Student: The target is an RNA polymerase sigma factor of the sigma-70 family: MSSSTDSQTSPTLMERLRRQPKDARAWDRFVLRYQPKIYGWCRERGLQEADAEDVAQDVIAILTQKMASFRYDPSRRFRAWLKKITSHALSDLIARRCRAVGDRPTPLLESLEDRVDLEKRIDELFDRELLELAMASVRKRVATATWEAFRLTTFEGHSGAEASQRLGIPVASVFVSKHRVQKLLREVIARLEGAAEG

The starting minibinder is: SAIEEWRKEFNDELDKAMANKYLTLEEKLDTLLYILIRALMQLLRMDLDEDEKIIGEEFMKSVRSRINGIKAEIEREKNQ

A model of the two together, with the target as the first chain:
């Protein structure tokens, strides 16, 4: 694994894979995060552990094959491409498993609601990475108290008054600090999403 | 409006996560943190007027309140 600090302030795994689809290290790190999301989705839909493991592994195999033929296209959203391929692969794999058992197919991906839920789960993975990278970048650019004002009020659930008391700064300074961090996060996120290609 | 659709979408996701019987409390916490992150990300991408910012901040406050409730329940289970 690469250095956590340098990797977390670098381009997203999505951007690295889009630019260099054969980057094996980036692919391995992506799989480690992506496969559990597919597995979890299958489990929440009632697939037994062995079946969920098999389906998740088969999706990864299909994605690996598709990545080998992936061509860089600036008008093409890599994230949307991944969601499309994953959805189609899951639909096909589940249908094939139902035919092999000799009964009606499971309705796991036949409803719009299941497809929307799968896509949101995949989006959570990418949005989490994007925000984590942006937070790592911004954390380095601001004073510790400024960062802590944002973190306490955003992730720890403290009020401005509680953060003020904990940090020993005025409540107004907590608000100013939180706003500054949010503004910097917006700028970094926009840069990360627009980096290289749009 | 975009901010109202945003609030509705994430509120529905919160309700669905809280009702999901397959999730442990720790998994619910992780899910709600993901919802917080996604909601924050979308809010940061929007060009909001001052009224819309208030709507966004009020909703984010409600998400944090639910997260704090789950954290407290996890702590109670640890102390048992």

Tutor: All structures and binding effects here are computed predictions, not experimental findings.

Student: Is L44Q with E57D an upgrade?

Tutor: No, a large predicted downgrade. Binder L44, on helix 2, rests against target Q182 and makes a backbone hydrogen bond to R186, while binder E57, on helix 3, only grazes the target. The candidate has no reliable pose, and neither mutation can be blamed alone.

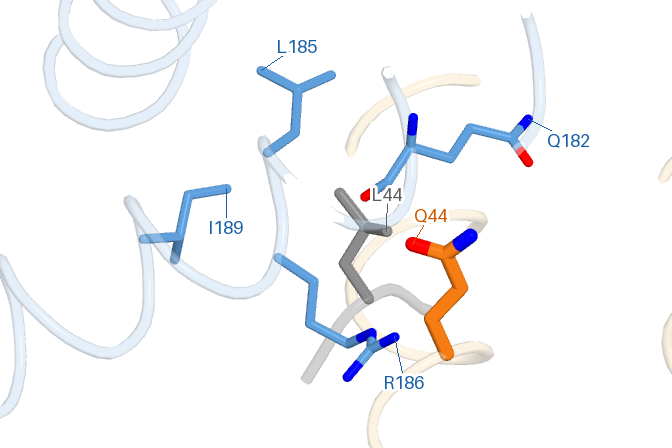
L44Q near target Q182 and R186, with the old side chain gray, the new one orange and target residues blue. The close-ups each come from a single predicted structure, whose polar contacts are dashed; the text goes by what most predictions agree on, which may be fewer bonds.

Student: Is L44W likely to make the binder stickier?

Tutor: No, it is predicted to be less sticky. Again no dependable pose emerges. Tryptophan may be too bulky for leucine's place beside target Q182.

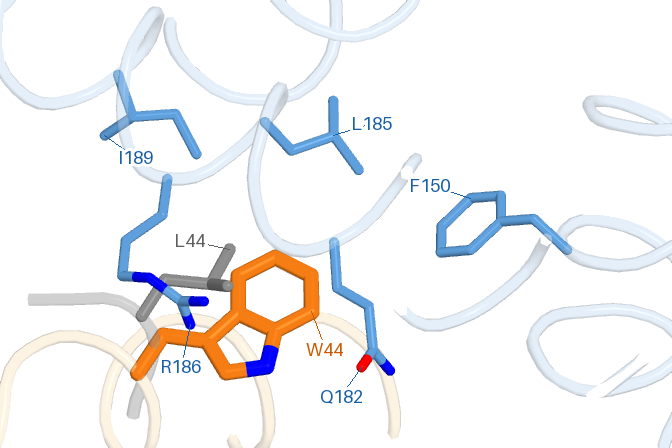
L44W near target F150, Q182 and R186.

Student: Following Y22H and R45A, how does the candidate compare?

Tutor: It is expected to bind far worse, with no trustworthy pose, so the start remains the current lead. Binder loop residue Y22 only brushes target E44, whereas binder R45 forms salt bridges with target D127 and E193. Losing those could hurt, though the histidine may contribute.

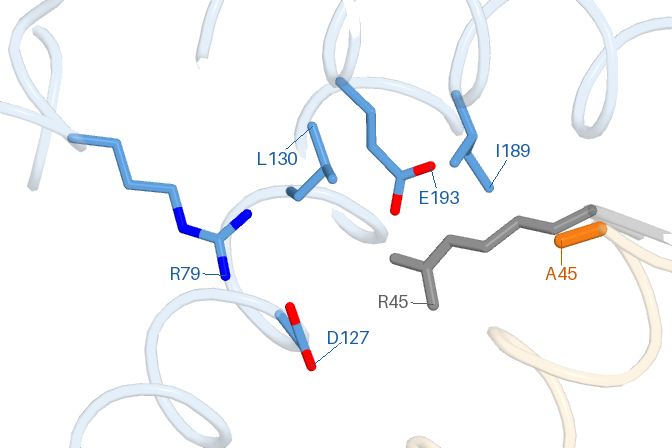
R45A near target D127 and E193.

Student: Any binding benefit from Y34N with R64M?

Tutor: Yes, a predicted benefit, making this the current lead. Binder N34 keeps tyrosine's contact with target E124 but gives up R128. On helix 3, M64 lies against target F155, E156 and G157, sacrificing a hydrogen bond but removing a positive charge near target K178. Binder R38 also gains a salt bridge to target E124. Either mutation could be responsible.

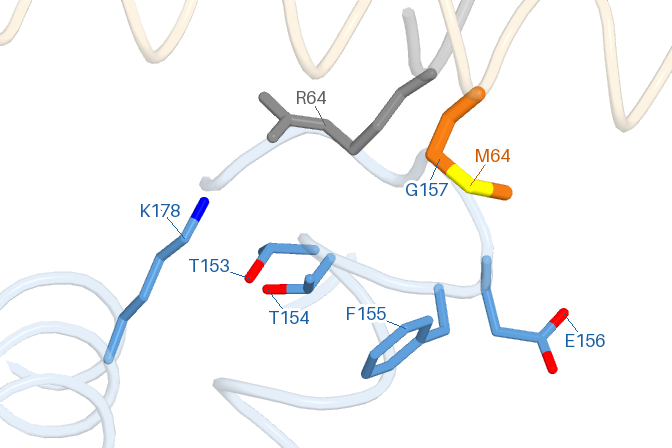
R64M near target F155, E156, G157 and K178.

Student: Summarise the binding consequence of I37Y.

Tutor: Enhanced binding is predicted, and the mutation is kept. Isoleucine on helix 2 touches target R128 and L131, and tyrosine reaches M135 and F155 as well. The larger ring probably covers this mostly hydrophobic patch better.

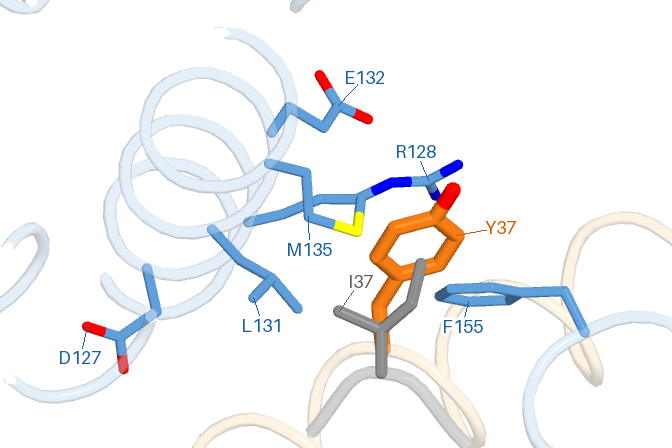
I37Y near target R128, L131, M135 and F155.

Student: What does R38K do to binding?

Tutor: Nothing notable; predicted binding holds steady, so R38 stays. Both positive side chains lie against target E124 and pair with its charge.

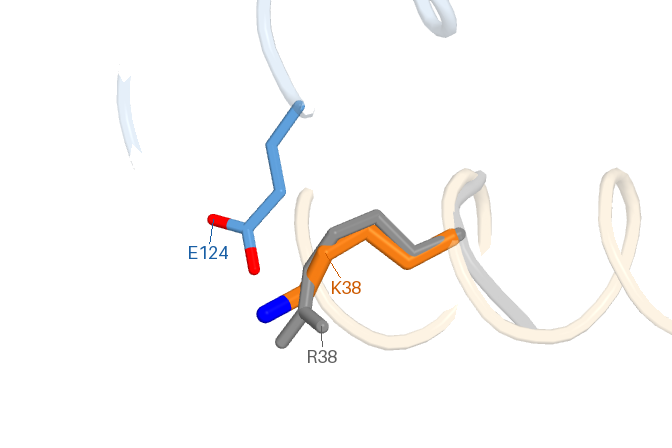
R38K beside target E124.

Student: Is L36V with E57D an upgrade?

Tutor: No, more of a predicted sidegrade, and neither is kept. Binder V36 still touches target F155, and binder D57 retains the current lead's salt bridge to target K178. Both shorter side chains apparently reach far enough.

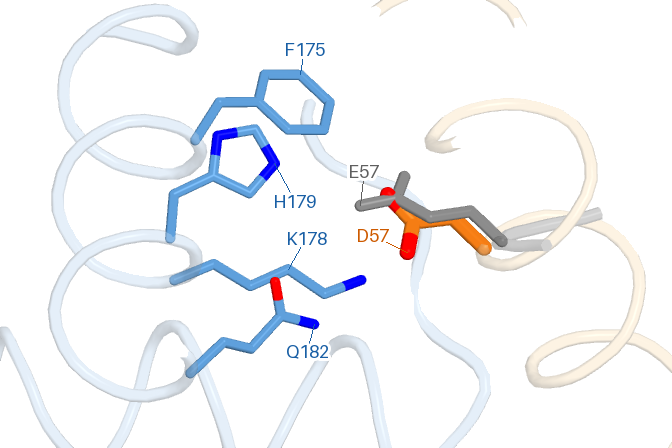
E57D near target K178 and Q182.

Student: Is L33V likely to make the binder stickier?

Tutor: Yes, it is modelled as stickier and becomes the current lead. Binder L33 has no lasting target contact, and valine merely skims target R128. Binder N34 gains a hydrogen bond to target K37, while binder Y37 loses target L131. The contacts don't clearly explain the gain.

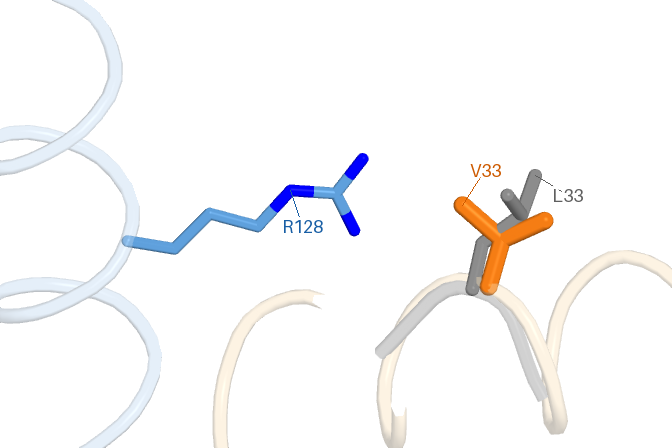
L33V beside target R128.

Student: Following E9W, L36Y and L40M, how does the candidate compare?

Tutor: It is predicted to bind far worse than the current lead. Binder position 9 stays peripheral, Y36 adds a hydrogen bond to target T154's backbone, and M40 keeps leucine's contacts with target L131, T154 and F155. However, the binder's loop loses contacts with target R43 and E44. Extra bulk may shift the binder, but no single cause is isolated.

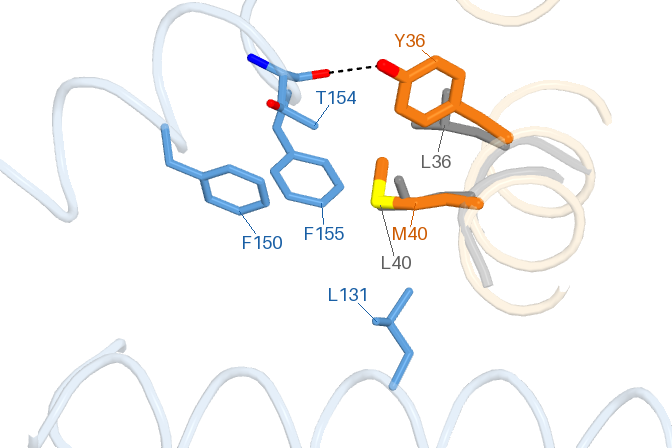
L40M and L36Y near target L131, T154 and F155.

Student: Any binding benefit from N34Y?

Tutor: None. It's a predicted liability. Binder N34 hydrogen-bonds to target K37 and R128, whereas tyrosine lies against K37, E124 and L125. The binder's loop loses contacts with target R43, E44 and G46, suggesting that accommodating the ring has a cost elsewhere.

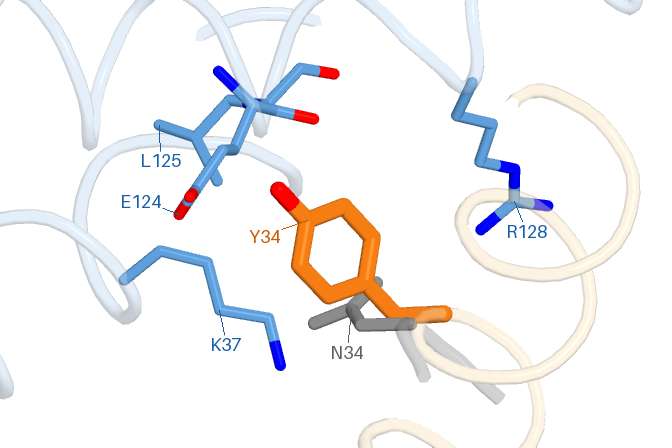
N34Y near target K37, E124, L125 and R128.

Student: Summarise the consequence of Y22F, L40P and L44I together.

Tutor: Greatly reduced binding is predicted. Binder F22 keeps tyrosine's contacts, and I44 still meets target Q182 and R186, but binder P40 loses target L131. Proline lacks the backbone hydrogen bond donor that helix 2 uses, making it the main suspect, though unproven.

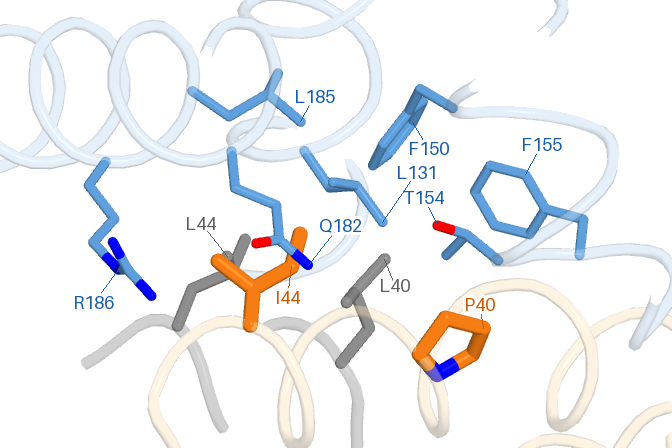
L44I and L40P near target L131, F155, Q182 and R186.

Student: What does N34Y with M41Y do to binding?

Tutor: Predicted binding holds steady, and the current lead stays. Binder Y41 keeps methionine's contacts with target D127, L130, L131 and I189 and adds a hydrogen bond to E193. Since N34Y alone is unfavorable, M41Y seems to compensate.

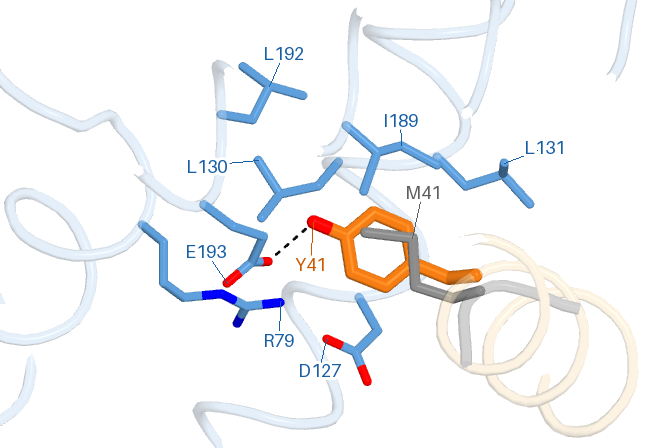
M41Y near target D127, L131, I189 and E193.

Student: Is N34Q with Y37K an upgrade?

Tutor: No, a steep predicted downgrade. Binder Q34 keeps the hydrogen bond to target R128 but loses the one to target K37. The new lysine pairs with target E132, yet abandons M135 and F155 and sits near positive R128. Lost packing and repulsion plausibly matter, though both mutations may contribute.

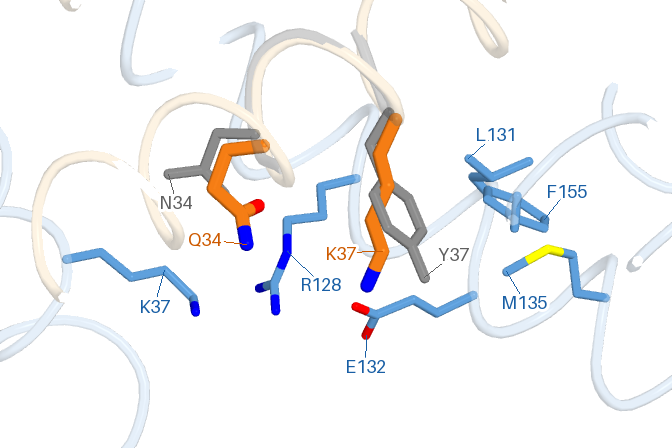
Y37K and N34Q near target K37, R128, E132 and F155.

Student: Is Y22D likely to make the binder stickier?

Tutor: No, it is expected to be less sticky. Binder Y22 rests on target G46 and makes a backbone hydrogen bond to R43. Aspartate holds neither, and binder N20 and L23 lose contacts too, so the ring probably helps seat the loop.

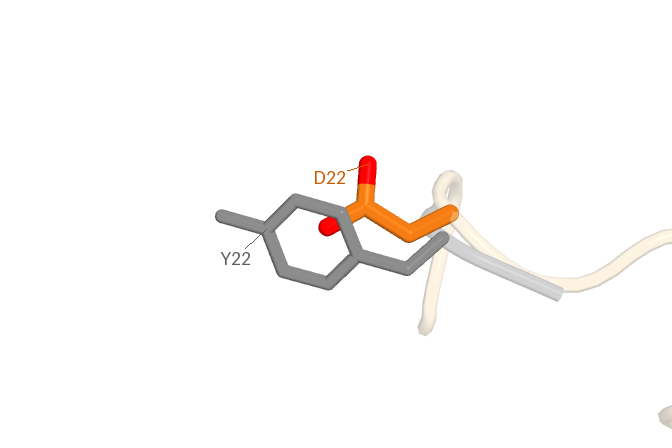
Y22D, with the old binder laid onto the new pose.

Student: Following T24Q, R38K and M41Y, how does the candidate compare?

Tutor: It is predicted to bind better, and all three carry forward. Binder position 24 still hardly meets the target, and K38 keeps the salt bridge to target E124. Binder Y41 gives up target L130 but hydrogen-bonds to E193. Given the earlier candidates, M41Y is the likeliest contributor, although it isn't isolated here.

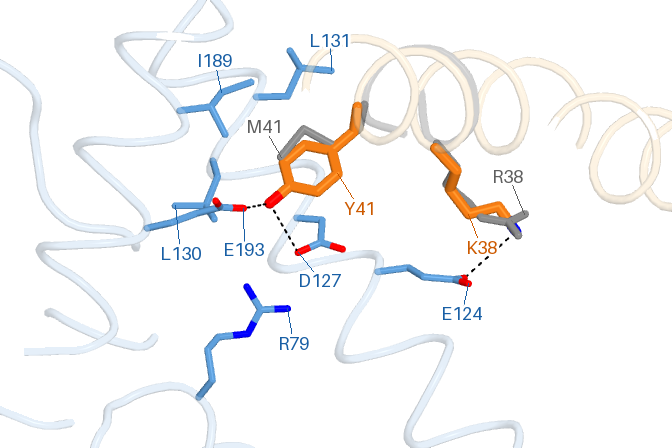
M41Y and R38K near target E124, D127, I189 and E193.

Student: Any binding benefit from A2E?

Tutor: None. It's a computed liability, so A2 stays. Neither side chain on helix 1 steadily touches the target. Binder E9 gains a salt bridge to target K120 and binder E27 loses packing against target R43, which leaves the decline largely unexplained.

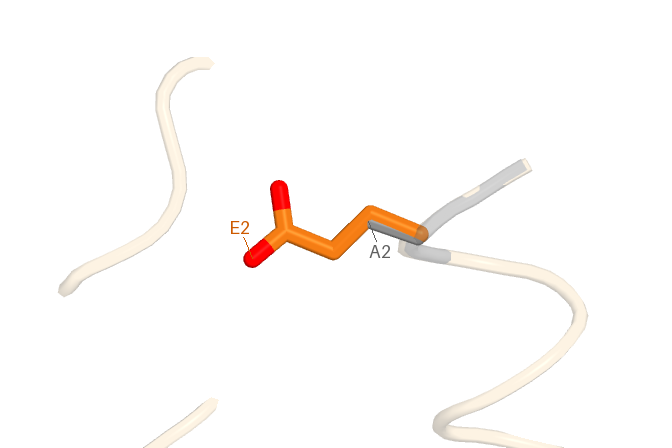
A2E, with the old binder laid onto the new pose.

Student: Which candidate is best overall?

Tutor: The one carrying T24Q, L33V, Y34N, I37Y, R38K, M41Y and R64M, predicted to bind far better than the start: SAIEEWRKEFNDELDKAMANKYLQLEEKLDTLVNILYKALYQLLRMDLDEDEKIIGEEFMKSVMSRINGIKAEIEREKNQ

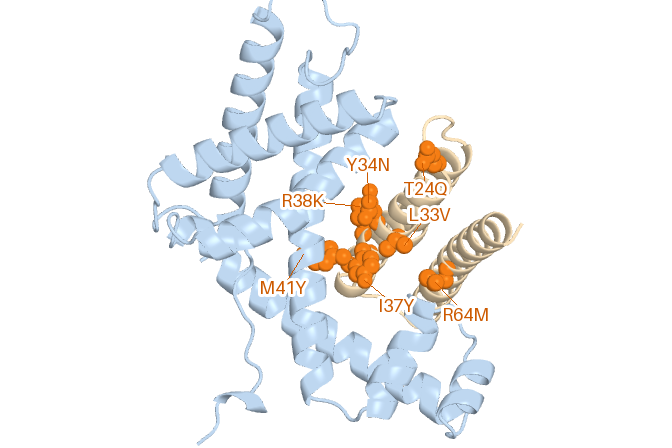
The final complex, with the target pale blue, the binder pale orange and side chains that differ from the start as orange spheres.

Student: What does this target want from a binder?

Tutor: The predictions favor a hydrophobic face on helix 2: Y37 against target M135 and F155, L40 against target L131 and F155, Y41 reaching target E193, and L44 beside target Q182. Around it, they favor valine at binder position 33, a small polar asparagine at 34, and positive residues at 38 and 45 facing target E124 and E193. An aromatic residue at binder position 22 appears to support the loop, while on helix 3, E57 pairs with target K178 and M64 covers target F155 to G157.

They disfavor binder glutamate at 2, aspartate at 22, tyrosine at 34 and tryptophan at 44. Lysine at 37, proline at 40, glutamine at 44 and alanine at 45 also look risky, as does the E9W, L36Y and L40M set, though that evidence comes only from combined mutations.